Nanobody variants against an archaeal DtxR family repressor

The target is an archaeal metal dependent repressor of the DtxR family: MPKFILQQVESSYLLELYRAHENQHTPTTGELAKAFAVKPASAVDVLNRLSEKKLVTKIGWGKFSLTPRGHAVALRVIHNHRILETFFHKELGLETDKACIEASRIDYAIGDEVVIRLCQRLNNPSTCIHGKEVKHPRCAQK

The starting binder is a nanobody (VHH): EVQLVESGGGLVQAGGSLRLSCVASGIISSAHGMAWYRQPPGNERDWVATIYLDITKYADSVKGRFTVSRDNAKNTLYLQMNSLEPEDTATYYCWDSYDYIWGQGTLVTVSS

In silico complex, binder last:
Amino acid sequence: MPKFILQQVESSYLLELYRAHENQHTPTTGELAKAFAVKPASAVDVLNRLSEKKLVTKIGWGKFSLTPRGHAVALRVIHNHRILETFFHKELGLETDKACIEASRIDYAIGDEVVIRLCQRLNNPSTCIHGKEVKHPRCAQK
Amino acid sequence: EVQLVESGGGLVQAGGSLRLSCVASGIISSAHGMAWYRQPPGNERDWVATIYLDITKYADSVKGRFTVSRDNAKNTLYLQMNSLEPEDTATYYCWDSYDYIWGQGTLVTVSS
């Protein structure tokens, strides 16, 4: 897989699209701008960068969806996020809000082996600290 | 599943204040956006305010009068509405970007 640098803000948009898709919703650029408290032009700029990386595709006026590659990247990052926040809360004693914020700082960049070992240490949890499903695309193999 | 329940609406005279609350049944986090919208009678739902991390944003029509805040320990989003005008009459809805869900709404009526 070609290497590219995923910025934190780009990862946040991928995850938002992923979560929206889990709820059978396709956000508009206006909704994304509201979700991230930014101007619509800023949301469009991020979505265009993700489109250049072939992680999202425009499917209508003001609407983007994940490509298959974007979905795979988002699934990886959301697993990282949900494992990290669970570890920070349960093992390090961070409050849930703080655990989520700290997970967001590193989830897009953390290496697979670290997350797999954290997941194993946590006994492959089925739900995160927010009650959301934790899918395990990589953990059960090792 | 998270559900959102708004409260605090009611009848108030112009110039008055109200504080709306939106209680989430699940854990909320600063790491995802929450917002207030309002639907005036016979009109479309309009954005009012968003909070994401430590960033707040407001519609021009409410800047300086309304303040959005949240208490994550109580799973609650607030909207402090001051200097209310008759044009603020609407059903106010809480919105959560984590699950893309809406509350049922709370009616605010501002009399002249």

All structures and outcomes here are computed rather than measured, so real binding may differ.

The first variant changes A to G at position 31 and H to Y at position 32 in CDR1, and K to A at position 57 in CDR2 (numbered sequentially along the chain). The prediction is that binding is down. In the starting design, binder K57 rests against target A37, while A31 and H32 make little or no contact. The variant has no reliable pose, so the loss cannot be traced to one mutation.

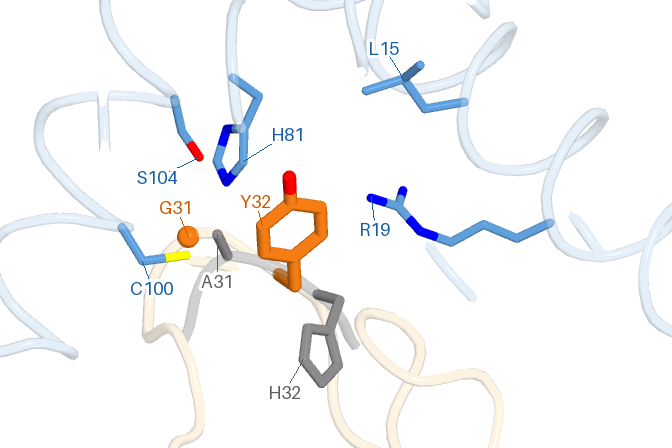
H to Y at position 32 and A to G at position 31 near target R19, H81 and C100, with old side chains gray, new ones orange and target residues blue. Here and below, any dashes link polar atoms that lie close in one sampled model; a bond that most other predictions lack is treated as absent in the text.

The binder bearing S to T at position 97 and Y to F at position 100, both in CDR3, is predicted to engage the target less tightly than the starting design. Both original residues hydrogen bond to target E16. Phenylalanine lacks the hydroxyl and threonine adds a methyl group, so either could disturb these bonds, though the variant cannot be placed well enough to tell.

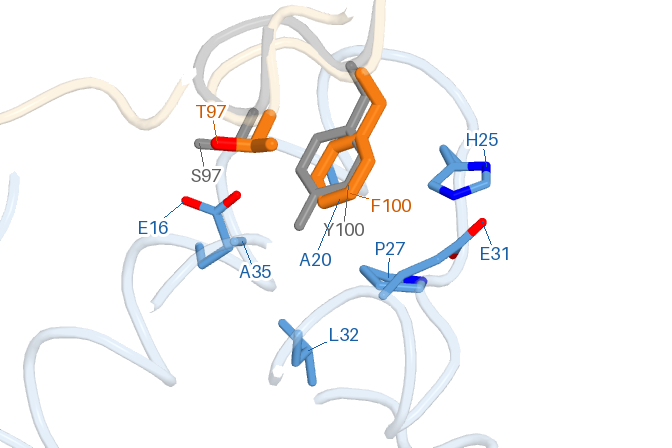
S to T at position 97 and Y to F at position 100, with target E16, A20, H25 and A35.

Introducing I to R at position 55 in CDR2 is expected to raise binding greatly. Binder I55 lies against target A37, whereas R55 hydrogen bonds to the backbone of target F36 at the end of a helix. Exposed carbonyls at a helix end suit a long, positively charged donor, which probably explains the gain even though binder S97 loses its packing on target A35. This becomes the best design so far.

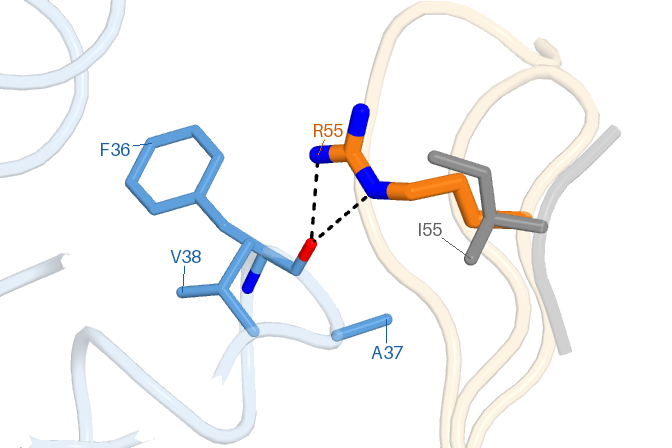
I to R at position 55, with target F36, A37 and V38.

Pairing R to K at position 55 with Y to S at position 100 is a predicted loss for binding. Lysine keeps the charge but only grazes target F36 to V38, without the backbone hydrogen bond. Serine touches target N23 but gives up the tyrosine's bond to target E16 and its packing on A20 and H25. Either mutation could be responsible, and neither is kept.

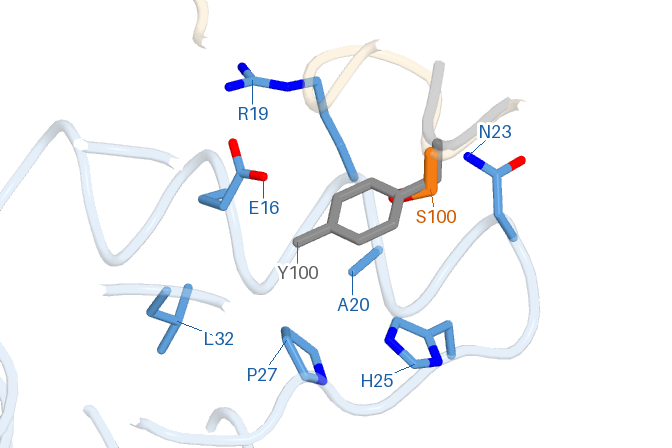
Y to S at position 100, with target E16, A20, N23 and H25.

Carrying Y to S at position 52 and S to G at position 97, the binder forms a modelled interaction far weaker than that of the best design so far. Binder Y52 in CDR2 normally packs against target F36, while S97 makes only slight contact at this stage. No dependable pose emerges. Loss of the aromatic packing is a plausible cause, though glycine may also loosen CDR3.

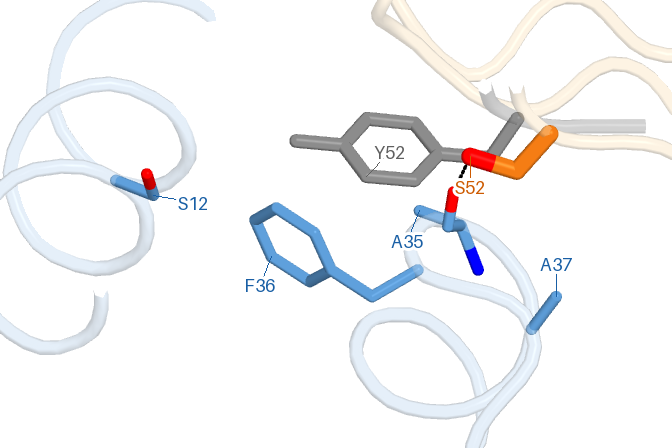
Y to S at position 52, with target A35, F36 and A37.

With H to Y at position 32 and D to W at position 99, interaction with the target is predicted to be favored. Binder Y32 loses the histidine's hydrogen bond to target R19 but still packs there, and it also reaches target C100 and bonds to target H81. Binder W99 trades a salt bridge to target K132 and a backbone bond to target N23 for packing on target H130 and K132. Binder S97 also gains bonds to target R19. The added aromatic surface may outweigh the lost polar contacts, and both mutations are carried forward together.

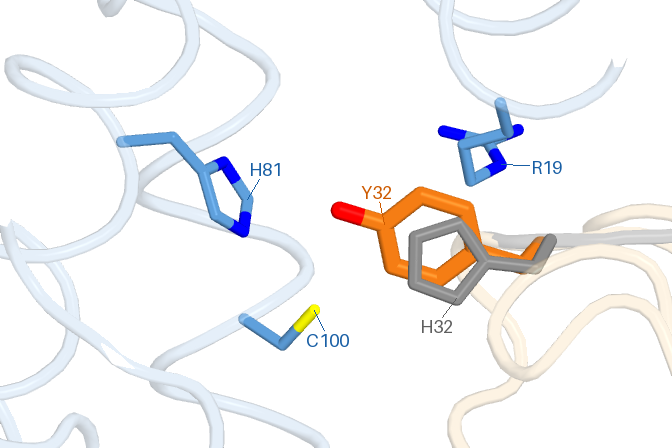
H to Y at position 32, with target R19, H81 and C100.

For A to L at position 31 with R to I at position 55, the computed call is that binding is sharply down. The variant finds no settled pose. Isoleucine cannot make the arginine's bond to the target F36 backbone, so this undoes an earlier gain. Leucine may also be too large where binder A31 fits against target C100 and I101.

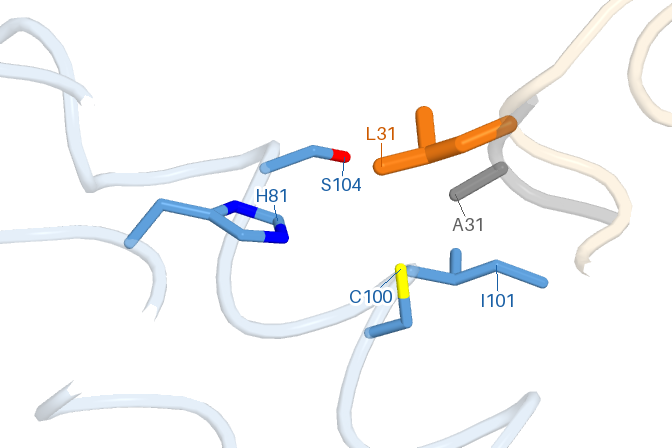
A to L at position 31, with target C100, I101 and S104.

The binder bearing S to K at position 30, R to M at position 55 and K to E at position 57 is expected to engage the target far less tightly than the best design so far. Before the change, binder S30 hydrogen bonds to target D97, R55 bonds to target F36, and K57 lies along target A37 and V38. Removing the serine hydroxyl and these CDR2 positive charges may weaken separate patches at once, but there is no reliable structure to confirm it.

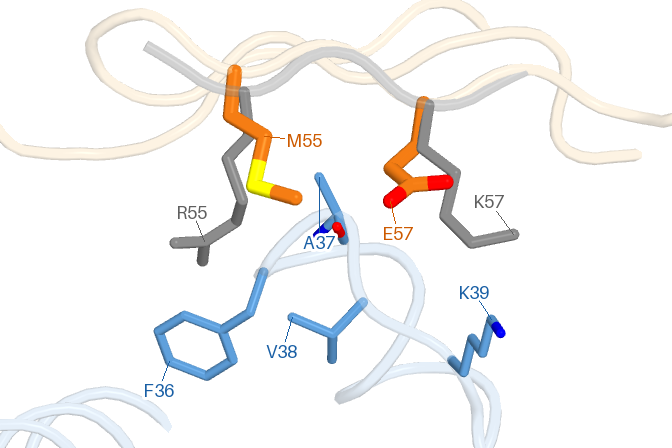
R to M at position 55 and K to E at position 57, laid onto the earlier pose beside target F36 to K39.

Introducing Y to D at position 52 is predicted to lower binding greatly, and it leaves the binder's placement uncertain. This single mutation isolates the ring that packs on target F36. A short, charged side chain is a poor partner for phenylalanine, and the result agrees with the earlier serine variant in suggesting that the ring matters.

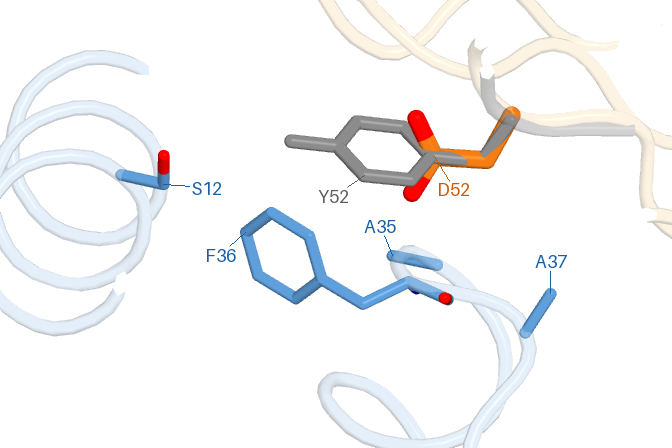
Y to D at position 52, laid onto the earlier pose beside target A35, F36 and A37.

Y to E at position 98 in CDR3 is a large loss for predicted binding. The contacts do not explain it: glutamate keeps the packing on target H130 and K132 and the backbone bond to K132, and even adds a hydrogen bond to H130. Partly burying a charge in place of a ring may cost more than that bond returns.

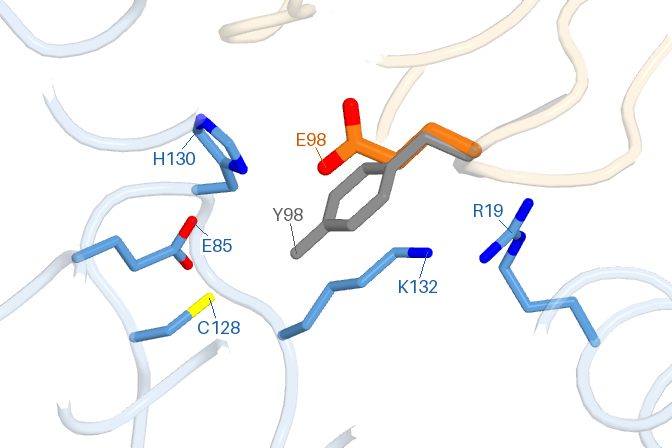
Y to E at position 98, with target E85, H130 and K132.

Carrying S to Y at position 30, A to M at position 31 and G to R at position 33, the binder forms a far weaker computed interaction than the best design so far. The small original CDR1 residues sit close to the target: S30 bonds to target D97, A31 meets target C100 and I101, and G33 just brushes target A35. The variant has no trustworthy pose, and crowding by the larger side chains is a likely reason.

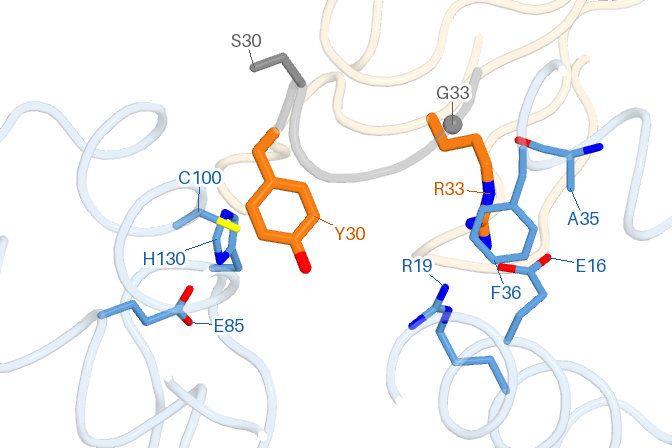
S to Y at position 30 and G to R at position 33, laid onto the earlier pose near target R19, A35, C100 and H130.

With S to D at position 97, interaction with the target is expected to be strongly disfavored. Binder S97 hydrogen bonds to target E16 and R19. Aspartate cannot replace the hydroxyl as a donor and would put a negative charge beside target E16, which may be why no convincing pose is found.

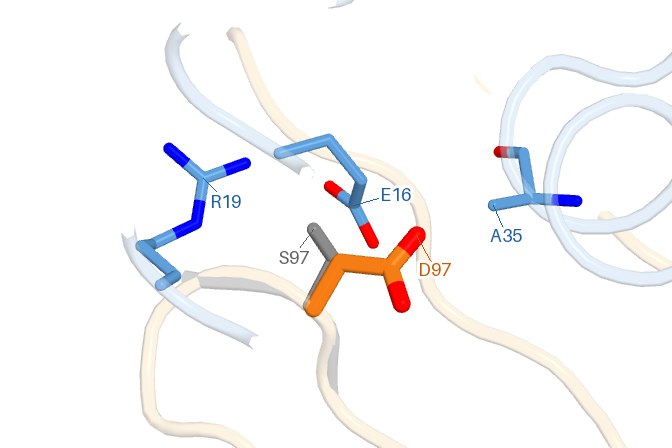
S to D at position 97, laid onto the earlier pose beside target E16, R19 and A35.

For Y to F at position 98, the prediction is that binding is about flat. Phenylalanine keeps the same packing on target H130 and K132 and the same backbone bond. Taken with the glutamate result, this suggests that the ring matters and the hydroxyl is dispensable. The binder keeps Y98.

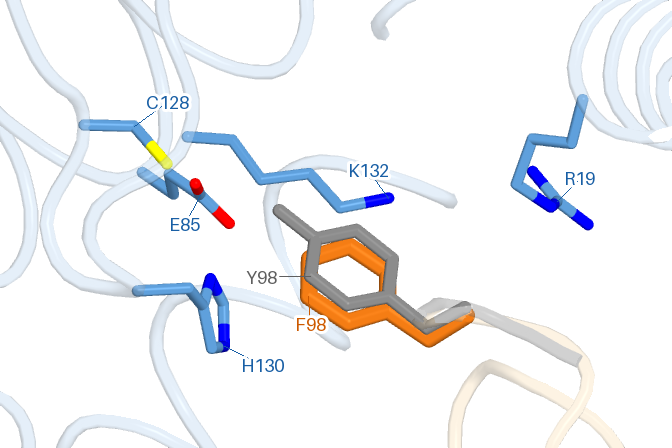
Y to F at position 98, with target R19, H130 and K132.

The binder bearing T to F at position 56 is modelled to engage the target about as tightly as the best design so far. Neither side chain makes lasting contact with the target, although both CDR2 neighbors do, so the added ring apparently has nothing to pack against. The mutation is not kept.

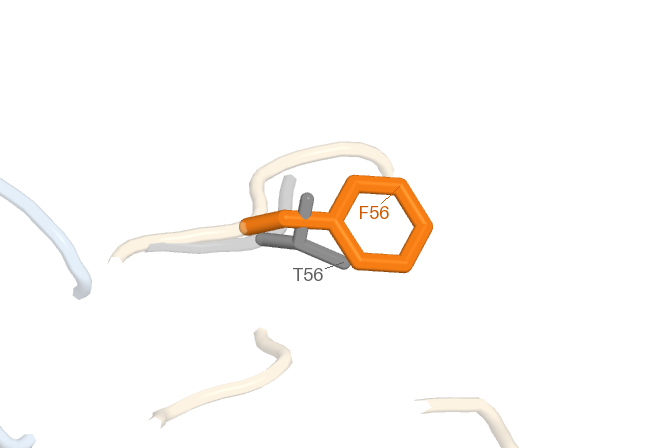
T to F at position 56, with no target residue close enough to draw.

Introducing R to Y at position 55 is expected to lower binding greatly. The arginine that bonds to the target F36 backbone is gone, and the binder can no longer be placed reliably. Tyrosine can donate a hydrogen bond, but it probably lacks the flexible reach and charged tip that suit this helix end.

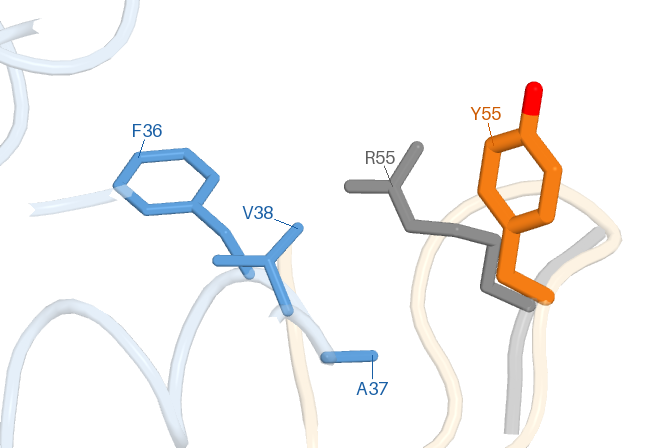
R to Y at position 55, with target F36, A37 and V38.

The combination of Y to F at position 32, T to N at position 50 and Y to S at position 100 is a predicted gain for binding. Binder F32 packs on target H130, leaving the tyrosine's contacts with target R19, H81 and C100. In CDR2, N50 keeps the threonine's packing and backbone bond at target K34 but no longer touches target A37. Binder S100 gives up packing on target R19 and A20, stays against N23 and H25, and adds a hydrogen bond to N23.

Elsewhere, binder R55 gains a bond to the target A37 backbone, Y52 reaches target A35 and W95 reaches target K34, while binder A31 leaves target C100 and I101. The binder may be settling more closely around target K34 to A37. No single mutation can take the credit, especially as serine at position 100 also appears in an earlier losing variant. All three are carried forward.

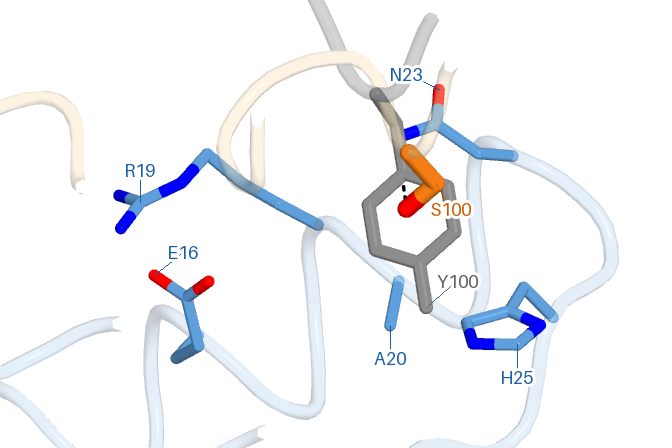
Y to S at position 100, with target R19, A20, N23 and H25.

Carrying S to W at position 97, the binder forms a predicted interaction far weaker than that of the best design so far. Binder S97 bonds to target E16 and sits against target A35. Tryptophan removes the hydroxyl and probably does not fit the space, and the variant has no well-defined pose.

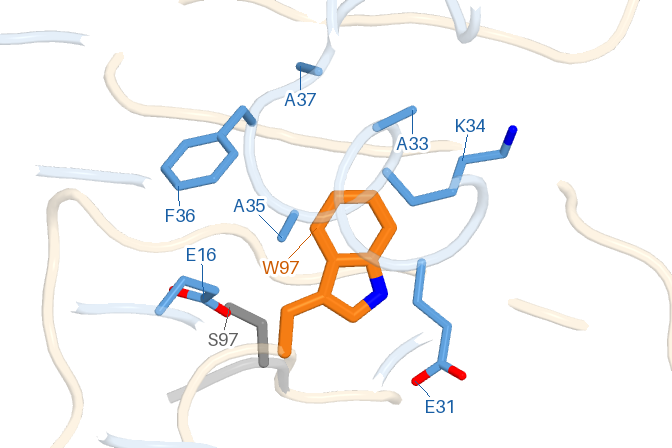
S to W at position 97, laid onto the earlier pose beside target E16, K34 and A35.

With F to W at position 32, interaction with the target is computed to be disfavored. Both rings pack on target H130. Binder A31 regains contact with target C100 and G33 gains a backbone bond to target A35, but binder S30 loses a hydrogen bond to target D97. The larger ring may shift CDR1 at a net cost, and F32 stays.

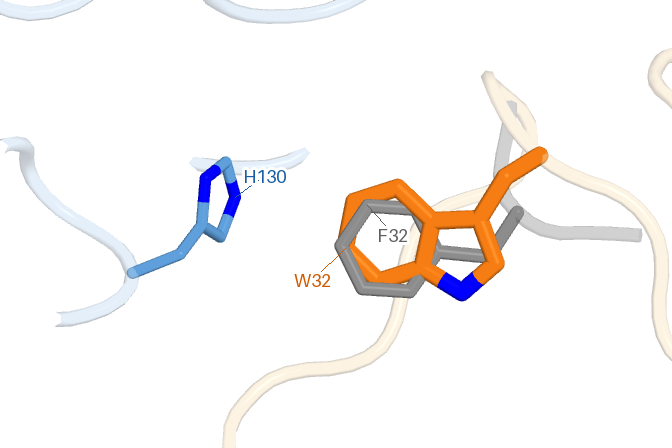
F to W at position 32, with target H130.

The best design overall carries H to F at position 32, T to N at position 50, I to R at position 55, D to W at position 99 and Y to S at position 100. It has a confidently modelled interface and is predicted to bind far better than the starting design.

Its sequence is: EVQLVESGGGLVQAGGSLRLSCVASGIISSAFGMAWYRQPPGNERDWVANIYLDRTKYADSVKGRFTVSRDNAKNTLYLQMNSLEPEDTATYYCWDSYWSIWGQGTLVTVSS

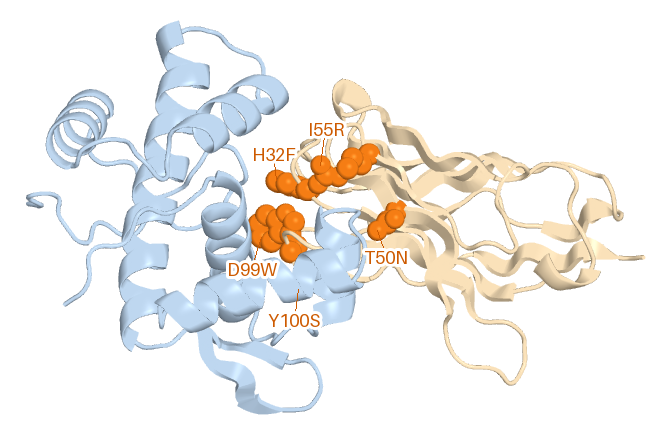
The final complex, with the target pale blue, the binder pale orange and side chains that differ from the start as orange spheres.

The predictions favor a binder whose CDR2 grips the helix end at target K34 to A37. The clearest preferences are arginine at binder position 55, donating hydrogen bonds to the target backbone, and an aromatic ring at position 52 against target F36. Binder W47, N50, K57 and W95 complete this patch. Near target H130 and K132, they favor aromatic side chains: tyrosine or phenylalanine at binder position 98 and, on the evidence of combined mutations, tryptophan at 99 and phenylalanine at 32. Small hydroxyl side chains supply polar anchors, with binder S29 and S30 on target D97, binder S97 on target E16 and binder S100 on target N23.

The predictions disfavor acidic residues at binder positions 52, 97 and 98, tryptophan at 32 or 97, and every tested variant that replaces R55 or S97. Bulky side chains at positions 30, 31 and 33 also look unfavorable, although they appear only alongside other mutations.